# Redesigning a three-helix grip on a Listeria minor capsid protein

The target was a minor capsid protein from Listeria, or possibly one domain of it. The binder was an 84-residue minibinder. Structures and outcomes alike were computed, not measured: each candidate was judged on a predicted model of the complex.

Target sequence: MVLFDDSWMDDVRIETIQNYIMSKPELCGVGADIEMVFNIFMDYCKSGYDPNAIPEKLRPYAKIDDENAKLYVRNCSLMVLGKINNMKHIEAGIPGFAWSDSGDIKVCSECKSRNGQMYLYSDPETVWPGVKEGCRCVALPIFEQDLILNNIRDHNKTN

Starting binder sequence: QSEEEEEEEEVLSLKRKVIAMLIFAQGYVFKKKLDNEGALEFERLYLKAKTADSLEELLEIKKSGKKLAREVFKDDDDEIFILL

Backbone model:
Amino acid sequence: MVLFDDSWMDDVRIETIQNYIMSKPELCGVGADIEMVFNIFMDYCKSGYDPNAIPEKLRPYAKIDDENAKLYVRNCSLMVLGKINNMKHIEAGIPGFAWSDSGDIKVCSECKSRNGQMYLYSDPETVWPGVKEGCRCVALPIFEQDLILNNIRDHNKTN
Amino acid sequence: QSEEEEEEEEVLSLKRKVIAMLIFAQGYVFKKKLDNEGALEFERLYLKAKTADSLEELLEIKKSGKKLAREVFKDDDDEIFILL
């Protein structure tokens, strides 16, 4: 039972980081010290370390080049942040959000097409921004359920 | 009904808005800067907002959040102005 709300964030970090590490051969392959790699990623996700410091920390525990070390730890932390931020909205009673894409050339076509559209957290089909690897989209909180419902209705009419 | 209940509802309403603003700003740091330092600062304010019990505390945290947003983003993106 979560009484102070903050313990669930560590659960999300643990699950996301474990799954991410196991998905990357450079982090979990032969000779890797997976427990130490996990601790480094966990510390980064909680402490906001500069990613440029990560290659040196990882070098004793995994065979990974410096650029991939920086990329992987940042991608993992973005996924963790994206999951936690959407869950924080739900915990705070926010009914939904508007999709806010990163606005750069790396935005995939799916995320770009969602930009500005509103979604209800109560809808089980709602996809969350910022939870896929590499996604830098953010949920812009919308406080009024009727505003979200009107947006959904208006968007469906134009399609 | 009572004045106490109305004040508590006002505090809770402001608290929700301040918290949501800080959560959005934290996520926006990665959208704009790909940097953890700003995100950590917004997390600190978020934690203060969760424990705040008065309109005065929440308004101060909101002002701090707006100031931090101007320092981190330097007003170069329209979406962040929701914090202002």

The starting design laid its first helix across the target. Near one end, the binder's A20 and F24 faced a greasy patch formed by the target's I94, V138, A139, L140, P141 and F143. Beside them, I23 met the target's N85, K88 and H89. Further along, F30 rested on the target's L78 and L81, while K31 reached polar groups around S100 and R136. The second helix added contacts at the edge, including salt bridges from the binder's E43 to the target's K88 and from K50 to D6. From the fourth helix, E79 hydrogen-bonded to the target's S100.

Each candidate below was built on the template, meaning the best design up to that point.

## Y46Q

This substitution was Y to Q at position 46, on the second helix. The tyrosine had rested against the target's M9 and K88.

Predicted effect on affinity: essentially none, so the template was kept. Q46 hydrogen-bonded to the target's K88, while the binder's E43 lost its salt bridge to that same lysine. The likely reading is that a polar amide could replace the ring's contact with a charged neighbor.

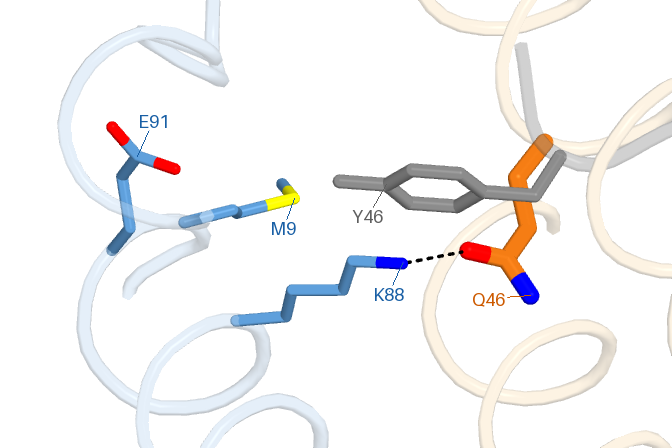
Close-up of Y46Q, with the old side chain in gray, the new one in orange and the target's M9, K88 and E91 in blue. These views use one predicted model apiece and draw its polar contacts as dashes; the text counts only contacts that most of the models share.

## K17S, I23M, Q26N and E43D

Four substitutions came together. On the first helix, K17 had lain along the target's F143. I23 had packed among N85, K88 and H89, with its backbone bonded to N85. Q26 had touched L81 and hydrogen-bonded to K88. On the second helix, E43 had held its salt bridge to K88.

The affinity call for this candidate was down, and by a large predicted margin; the template stayed. The model did not place the new side chains reliably enough to read their contacts, so the contacts offer no explanation and the loss cannot be divided among the four.

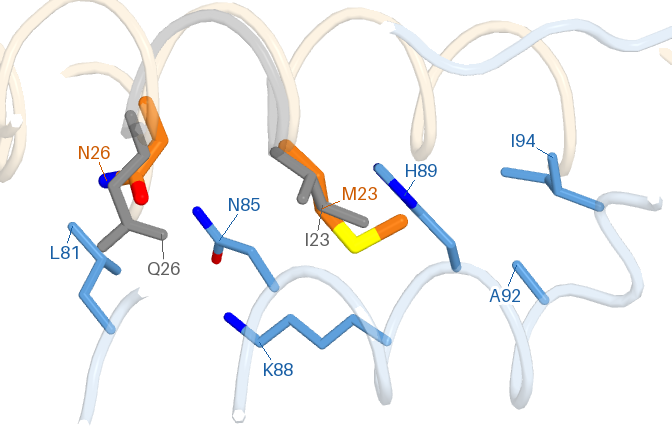
Close-up of I23M and Q26N beside the target's L81, N85, K88, H89, A92 and I94.

## K17R, A20I, E37F and E79I

This candidate kept a positive charge at position 17 and enlarged the small residue at position 20. It also put a phenylalanine at position 37 and an isoleucine at 79. Before the change, K17 had touched the target's F143, and A20 had nestled against I94, P141 and F143. E37 had no lasting contact, and E79 had hydrogen-bonded to S100.

With these four substitutions, the predicted affinity of the binder for the target fell steeply, and the template was retained. I20 kept only the F143 contact, and F37 found the target's Y49. R17 and I79 held nothing consistently. F24 lost its contacts with V138 and A139. The extra bulk at position 20 may have disturbed the neighboring packing, but three other changes were also present.

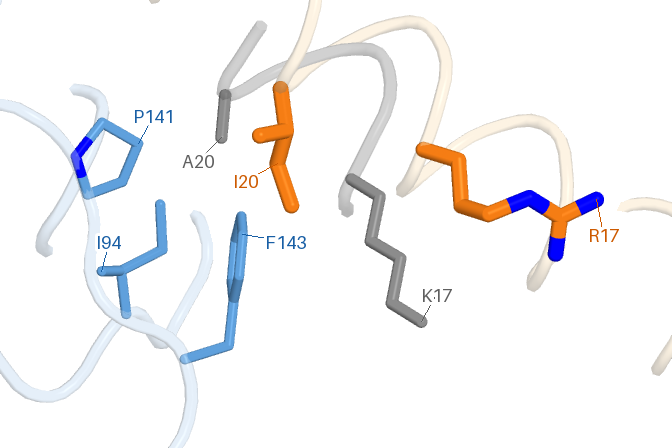
Close-up of A20I and K17R beside the target's I94, P141 and F143.

## K17R, I23F, F30Y and Y46F

Here K17, I23, F30 and Y46 became arginine, phenylalanine, tyrosine and phenylalanine. The old residues had met, in turn, the target's F143; the N85, K88 and H89 group; L78 with L81; and M9 with K88.

In the modelled complex, this variant bound far less favorably than the template, which remained in place. The binder shifted on the target. R17 still touched F143, and F23 kept N85 and K88 but not H89. Y30 stayed on L78 and L81 and added a hydrogen bond to the target's Y44, while F46 lost lasting contact. With the whole pose moved, no single substitution can be blamed.

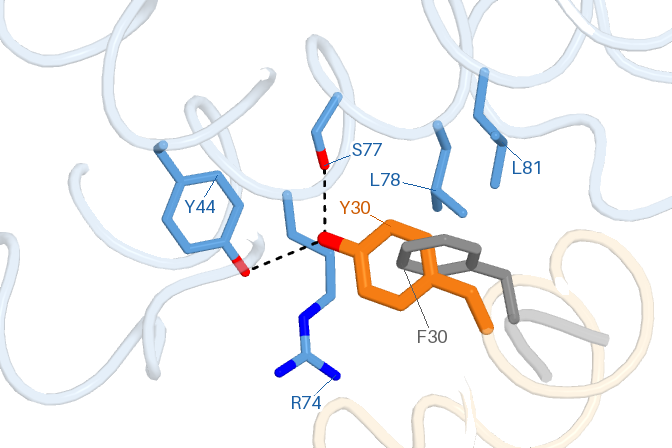
Close-up of F30Y beside the target's Y44, R74, S77, L78 and L81.

## A20W

A single substitution replaced A with W at position 20, the small first-helix residue set against the target's I94, P141 and F143.

Predicted effect on affinity: strongly detrimental, so alanine was kept. W20 touched I94 and F143, and its side chain hydrogen-bonded to the backbone of the target's A92. In exchange, the binder's R16 lost its own bond to that backbone, K17 left F143, and the pose shifted. The likely cause is size: a large ring appears to have pushed the helix out of a close fit.

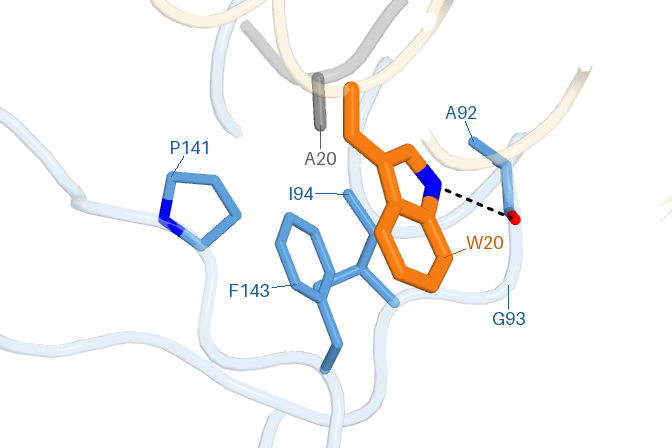
Close-up of A20W beside the target's A92, G93, I94, P141 and F143.

## I23R, K31R, D35P and N36H

This set placed arginine at positions 23 and 31, proline at loop position 35 and histidine at 36, at the start of the second helix. I23 had packed among N85, K88 and H89. K31 had bonded to S100 and the backbone of D101, rested on S102 and V138, and used its own backbone to reach R136. D35 had no lasting contact; N36 had hydrogen-bonded to the target's Y44 and touched G48.

The predicted affinity flag for the combined candidate was down, again by a large margin, and the template stood. The new contacts could not be read with confidence. One plausible contributor is the positive charge introduced at position 23, close to the target's K88, though the other changes could matter as much.

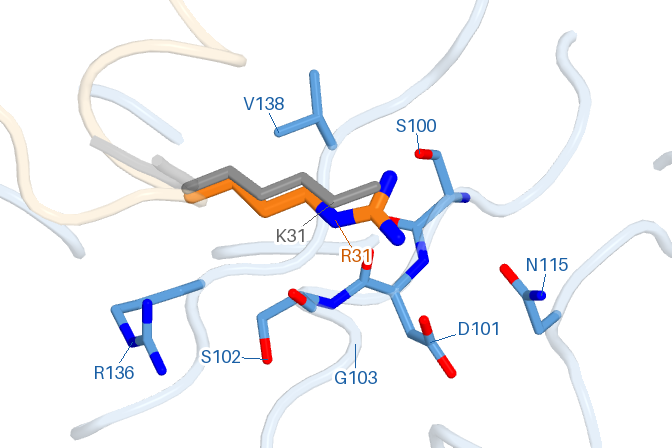
Close-up of K31R, laid onto the earlier design's pose, beside the target's S100, D101, S102, G103, N115, R136 and V138.

## A20Y

Position 20 was changed again, this time from A to Y and alone. The alanine's contacts were still the target's I94, P141 and F143.

With A20Y, the predicted affinity fell far below the template's, and alanine stayed. Y20 touched A92, I94 and F143, and its side chain hydrogen-bonded to the backbone of A92. R16 lost its bond there, K17 lost F143, and the pose shifted. As with tryptophan, the new contacts did not make up for the disruption, which probably reflects a lack of room for a large ring.

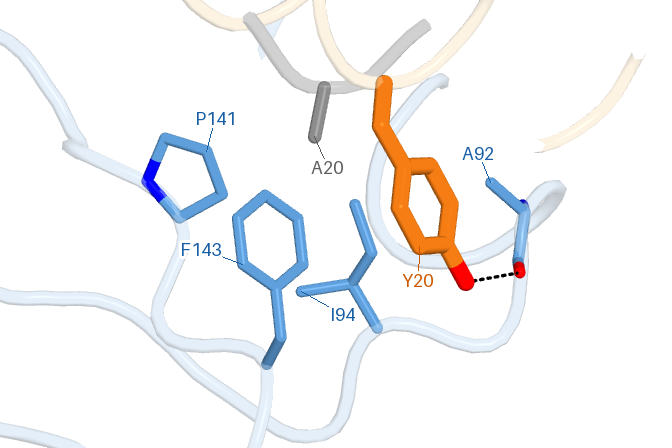
Close-up of A20Y beside the target's A92, I94, P141 and F143.

## I23L

This substitution exchanged I for L at position 23. The isoleucine had packed against the target's N85, K88 and H89, and its backbone had hydrogen-bonded to N85.

In the modelled complex, the I23L variant bound less favorably than the template; the predicted loss was plain, and isoleucine was kept. L23 still met K88 and H89, but both links to N85 were gone. Leucine is the same size as isoleucine but branches differently, so the shape of the side chain probably matters here.

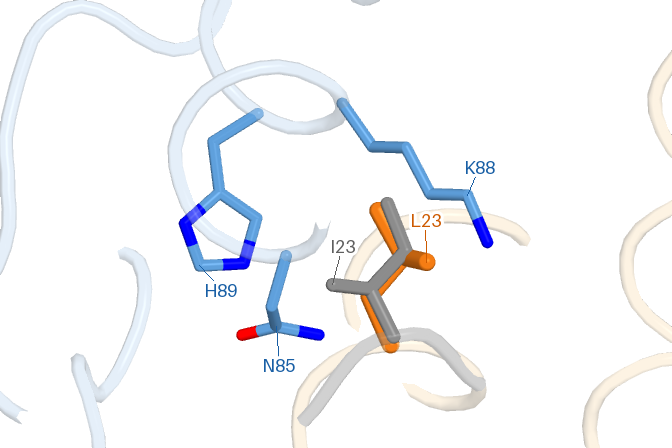
Close-up of I23L beside the target's N85, K88 and H89.

## F24Y

At position 24, in the middle of the first helix, F became Y. The phenylalanine had lain across the target's V138, A139, L140 and P141.

Predicted effect on affinity: beneficial, by a plain margin. F24Y was carried forward in the new template. Y24 covered the same four target residues. Nearby, K31 dropped its bond to S100 and instead bonded to the backbones of L78 and G130, while R16 lost its bond to A92. Tyrosine keeps the aromatic ring and adds a polar hydroxyl, which may suit this mixed surface, but its own listed contacts did not change and do not explain the gain.

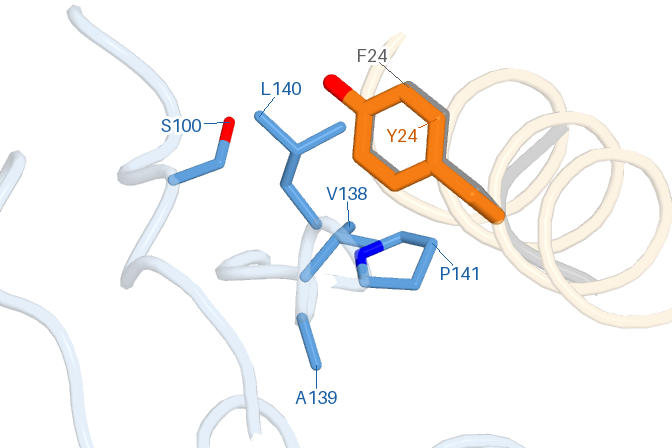
Close-up of F24Y beside the target's S100, V138, A139, L140 and P141.

## I23L, K31E, L40V and E43Y

Built on the Y24 template, this candidate changed I23, K31, L40 and E43 to leucine, glutamate, valine and tyrosine. I23 had met N85, K88 and H89. K31 now bonded to the backbones of the target's L78, G130 and C135, among other contacts. L40 had only a marginal touch on S47, and E43 held the salt bridge to K88.

The affinity flag for the four together was down, with a large predicted loss, so the template did not change. No contacts could be assigned reliably to the new residues. I23L had already been predicted to weaken binding alone, but the rest of the loss cannot be apportioned.

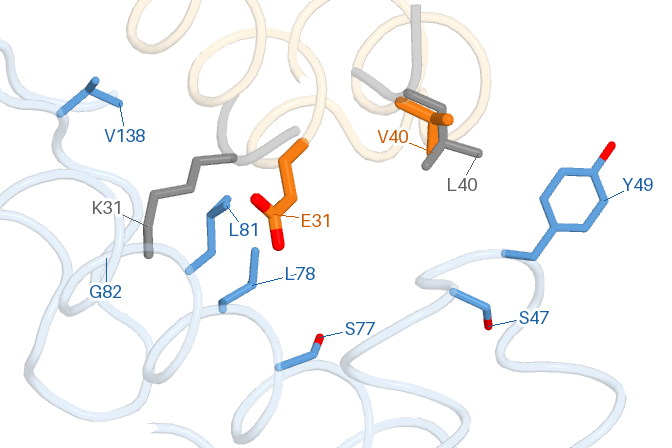
Close-up of K31E and L40V, laid onto the earlier design's pose, beside the target's S47, Y49, S77, L78, L81, G82 and V138.

## Y24W, F30V, K31E and L34K

Four more substitutions were combined: tryptophan at position 24, valine at 30, glutamate at 31 and lysine at loop position 34. Y24 had covered V138 through P141, and F30 had rested on L78 and L81. K31 had its network of backbone bonds, and L34 had only grazed R74.

With this set, the predicted affinity dropped by a large margin, and the template held. W24 lost A139, V30 lost L78, and E31 lost the hydrogen bonds its predecessor had made. K34 sat against the target's R74 and close to R136. Placing a positive charge near two arginines may have contributed, but its share is unknown.

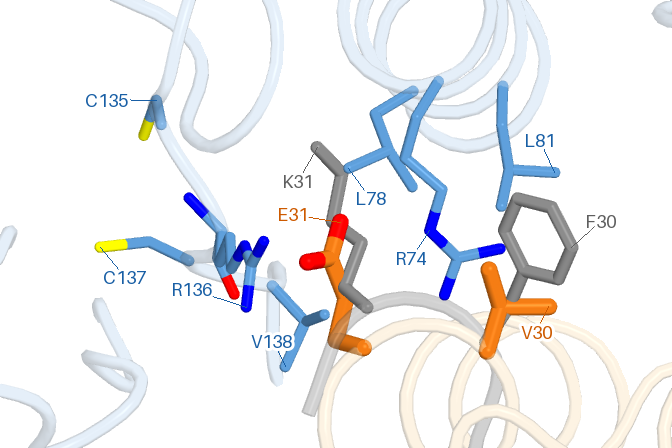
Close-up of K31E and F30V beside the target's R74, L78, L81, C135, R136, C137 and V138.

## A20M

Methionine replaced alanine at position 20. In this template, A20 touched I94, P141 and F143, and its backbone hydrogen-bonded to the target's H89.

In the modelled complex, the A20M variant bound far less favorably than the template, so alanine remained. The side chain's placement was too uncertain to read contacts from. Methionine is flexible and has no ring, so the result suggests that added size, and not just aromatic bulk, was poorly tolerated.

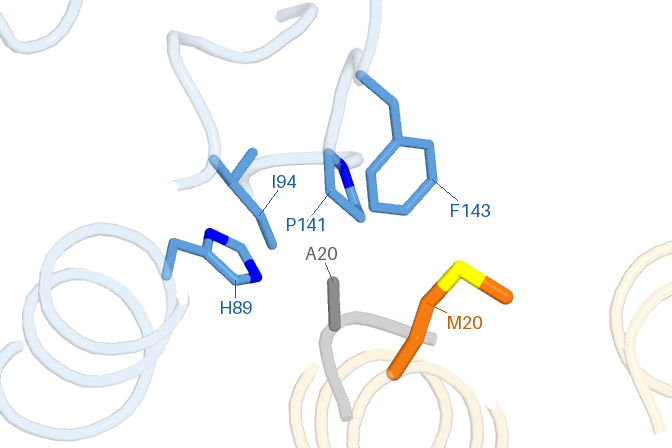
Close-up of A20M beside the target's H89, I94, P141 and F143.

## K31A

Here K was cut back to A at position 31. The lysine's side chain had bonded to the backbones of L78, G130 and C135 and touched several neighbors, while its backbone bonded to R136.

Predicted effect on affinity: none of note, and the template kept its lysine. A31 retained only the R136 contacts, including the backbone bond. Elsewhere, F30 gained S77 and N36 bonded to Y44. The lysine's many side-chain contacts therefore seem to have added little net benefit, perhaps because they lie at a polar, exposed edge.

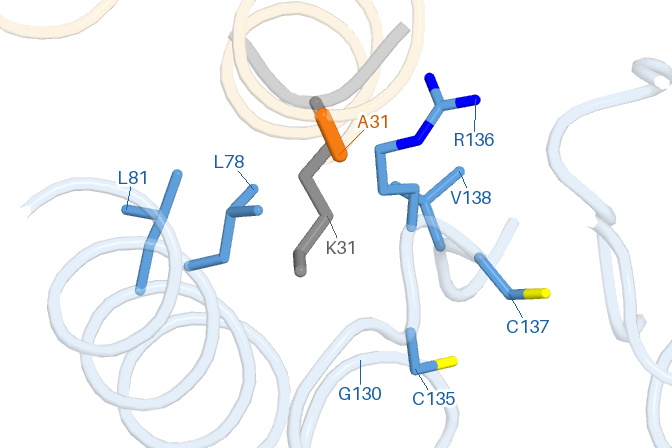
Close-up of K31A beside the target's L78, L81, G130, C135, R136, C137 and V138.

## A20G, Q26N, N36P and L40R

This candidate shrank A20 to glycine and Q26 to asparagine, and placed proline at 36 and arginine at 40. A20 had its three greasy neighbors and a backbone bond to H89. Q26 had only marginal contacts with L81, N85 and K88. N36 had bonded to the backbone of G48, and L40 had grazed S47.

The predicted affinity flag was up, by a plain margin, and all four substitutions joined Y24 in the new template. G20 kept its backbone bond to H89, and N26 hydrogen-bonded to N85. P36 and R40 both lay against the target's Y49, which F30 also reached. M21 gained L140. Less bulk at position 20 may have let the helix sit closer, but the four substitutions share the credit.

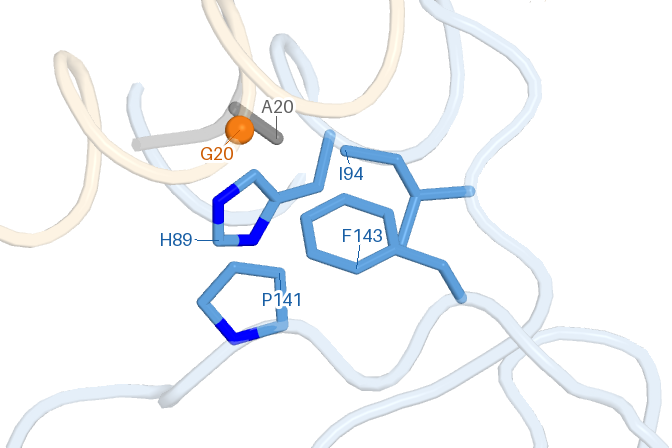
Close-up of A20G beside the target's H89, I94, P141 and F143.

## G20V

Position 20 went from G to V. The glycine's one contact was its backbone hydrogen bond to the target's H89.

With G20V, the predicted affinity fell steeply, and glycine was kept. V20 regained I94, P141 and F143, yet the H89 bond disappeared, as did M21's contact with L140, Y24's hydrogen bond to S100 and N26's to N85. More greasy contact at this position came with losses around it, probably because even a modest side chain took up needed space.

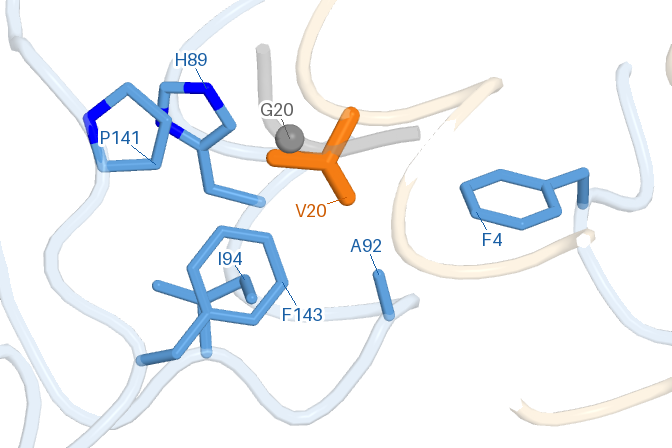
Close-up of G20V beside the target's F4, H89, A92, I94, P141 and F143.

## Y46W

At position 46, Y became W. In this template the tyrosine touched only the target's K88.

In the modelled complex, the Y46W variant bound about as favorably as the template, which was left unchanged. W46 also rested on K88. K31 regained bonds to S100 and the backbone of D101, but M21 lost L140 and F30 lost Y49. One large aromatic side chain probably did much the same job as the other.

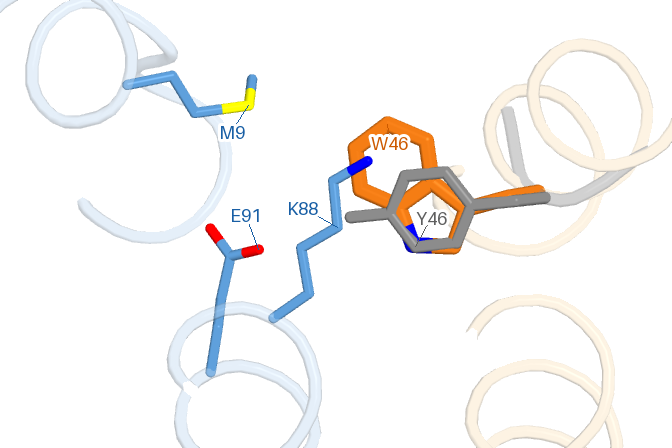
Close-up of Y46W beside the target's M9, K88 and E91.

## R16M

R was replaced by M at position 16, near the start of the first helix. The arginine had rested against the target's I94 and F143.

Predicted effect on affinity: none expected, and arginine stayed. M16 kept both contacts and added G93, while K31 lost its bonds to the backbones of L78 and G130. A long side chain able to cover greasy neighbors seems to have been enough, with or without a charge.

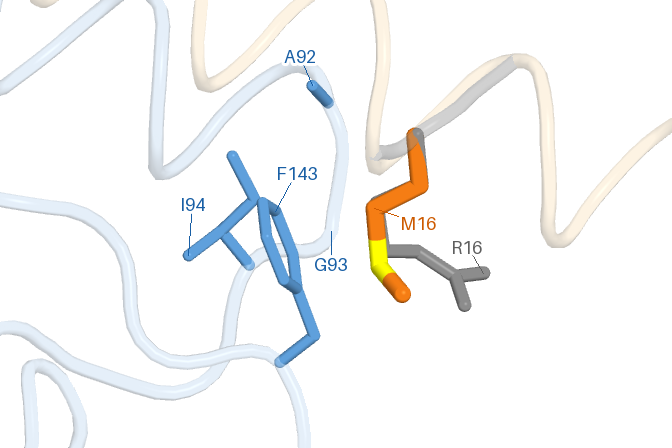
Close-up of R16M beside the target's A92, G93, I94 and F143.

## The resulting design

The best-ranked design carried A20G, F24Y, Q26N, N36P and L40R. Its binding was predicted to be plainly better than the starting design's.

Best design sequence: QSEEEEEEEEVLSLKRKVIGMLIYANGYVFKKKLDPEGAREFERLYLKAKTADSLEELLEIKKSGKKLAREVFKDDDDEIFILL

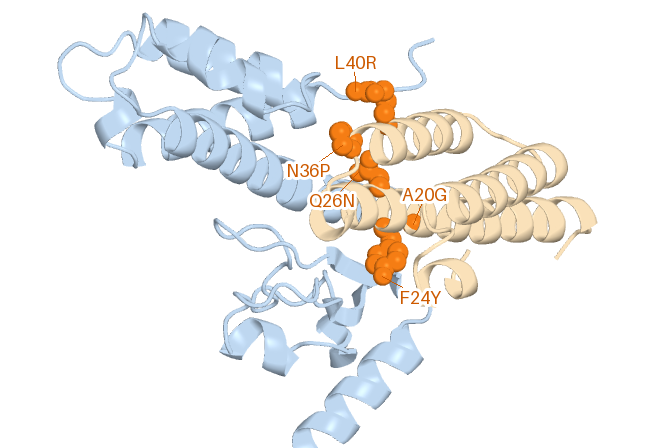
The whole final complex, with the target in pale blue, the binder in pale orange and the side chains that differ from the start as orange spheres.

## What this target wants from a binder

The predictions favor a first helix that sits close to the target, and position 20 is the clearest case. Tryptophan, tyrosine and methionine each lost heavily against alanine, as did valine against glycine. Isoleucine also appeared in a poor combination. The advice is to keep this position very small, with glycine or alanine. Glycine's advantage over alanine was never tested alone.

At position 24, the predictions favor tyrosine: an aromatic ring over V138, A139, L140 and P141, with a hydroxyl that in the final model bonds to S100. Tryptophan was tried only within a losing set, so it remains unresolved.

Position 23 favors isoleucine beside N85, K88 and H89. Leucine was worse alone, and methionine, phenylalanine and arginine appeared only in losing combinations. F30 covers L78 and L81, and is best kept until its replacements are tested singly.

Other positions look more forgiving. Position 16 accepted arginine or methionine, and position 46 accepted tyrosine, glutamine or tryptophan. Position 31 accepted alanine despite the loss of several lysine contacts, so a long list of contacts there should not be mistaken for a large contribution. Glutamate at 31 was seen only in losing sets.

Asparagine at 26, proline at 36 and arginine at 40 worked as part of a favorable group, with the last two meeting Y49. Their separate values are unknown, and asparagine at 26 also appeared in a losing set.

Above all, avoid adding bulk at position 20 to gain contacts, and be wary of new positive charge near K88, R74 or R136, a caution that rests on combined changes only. Testing substitutions singly would settle most of the remaining doubts.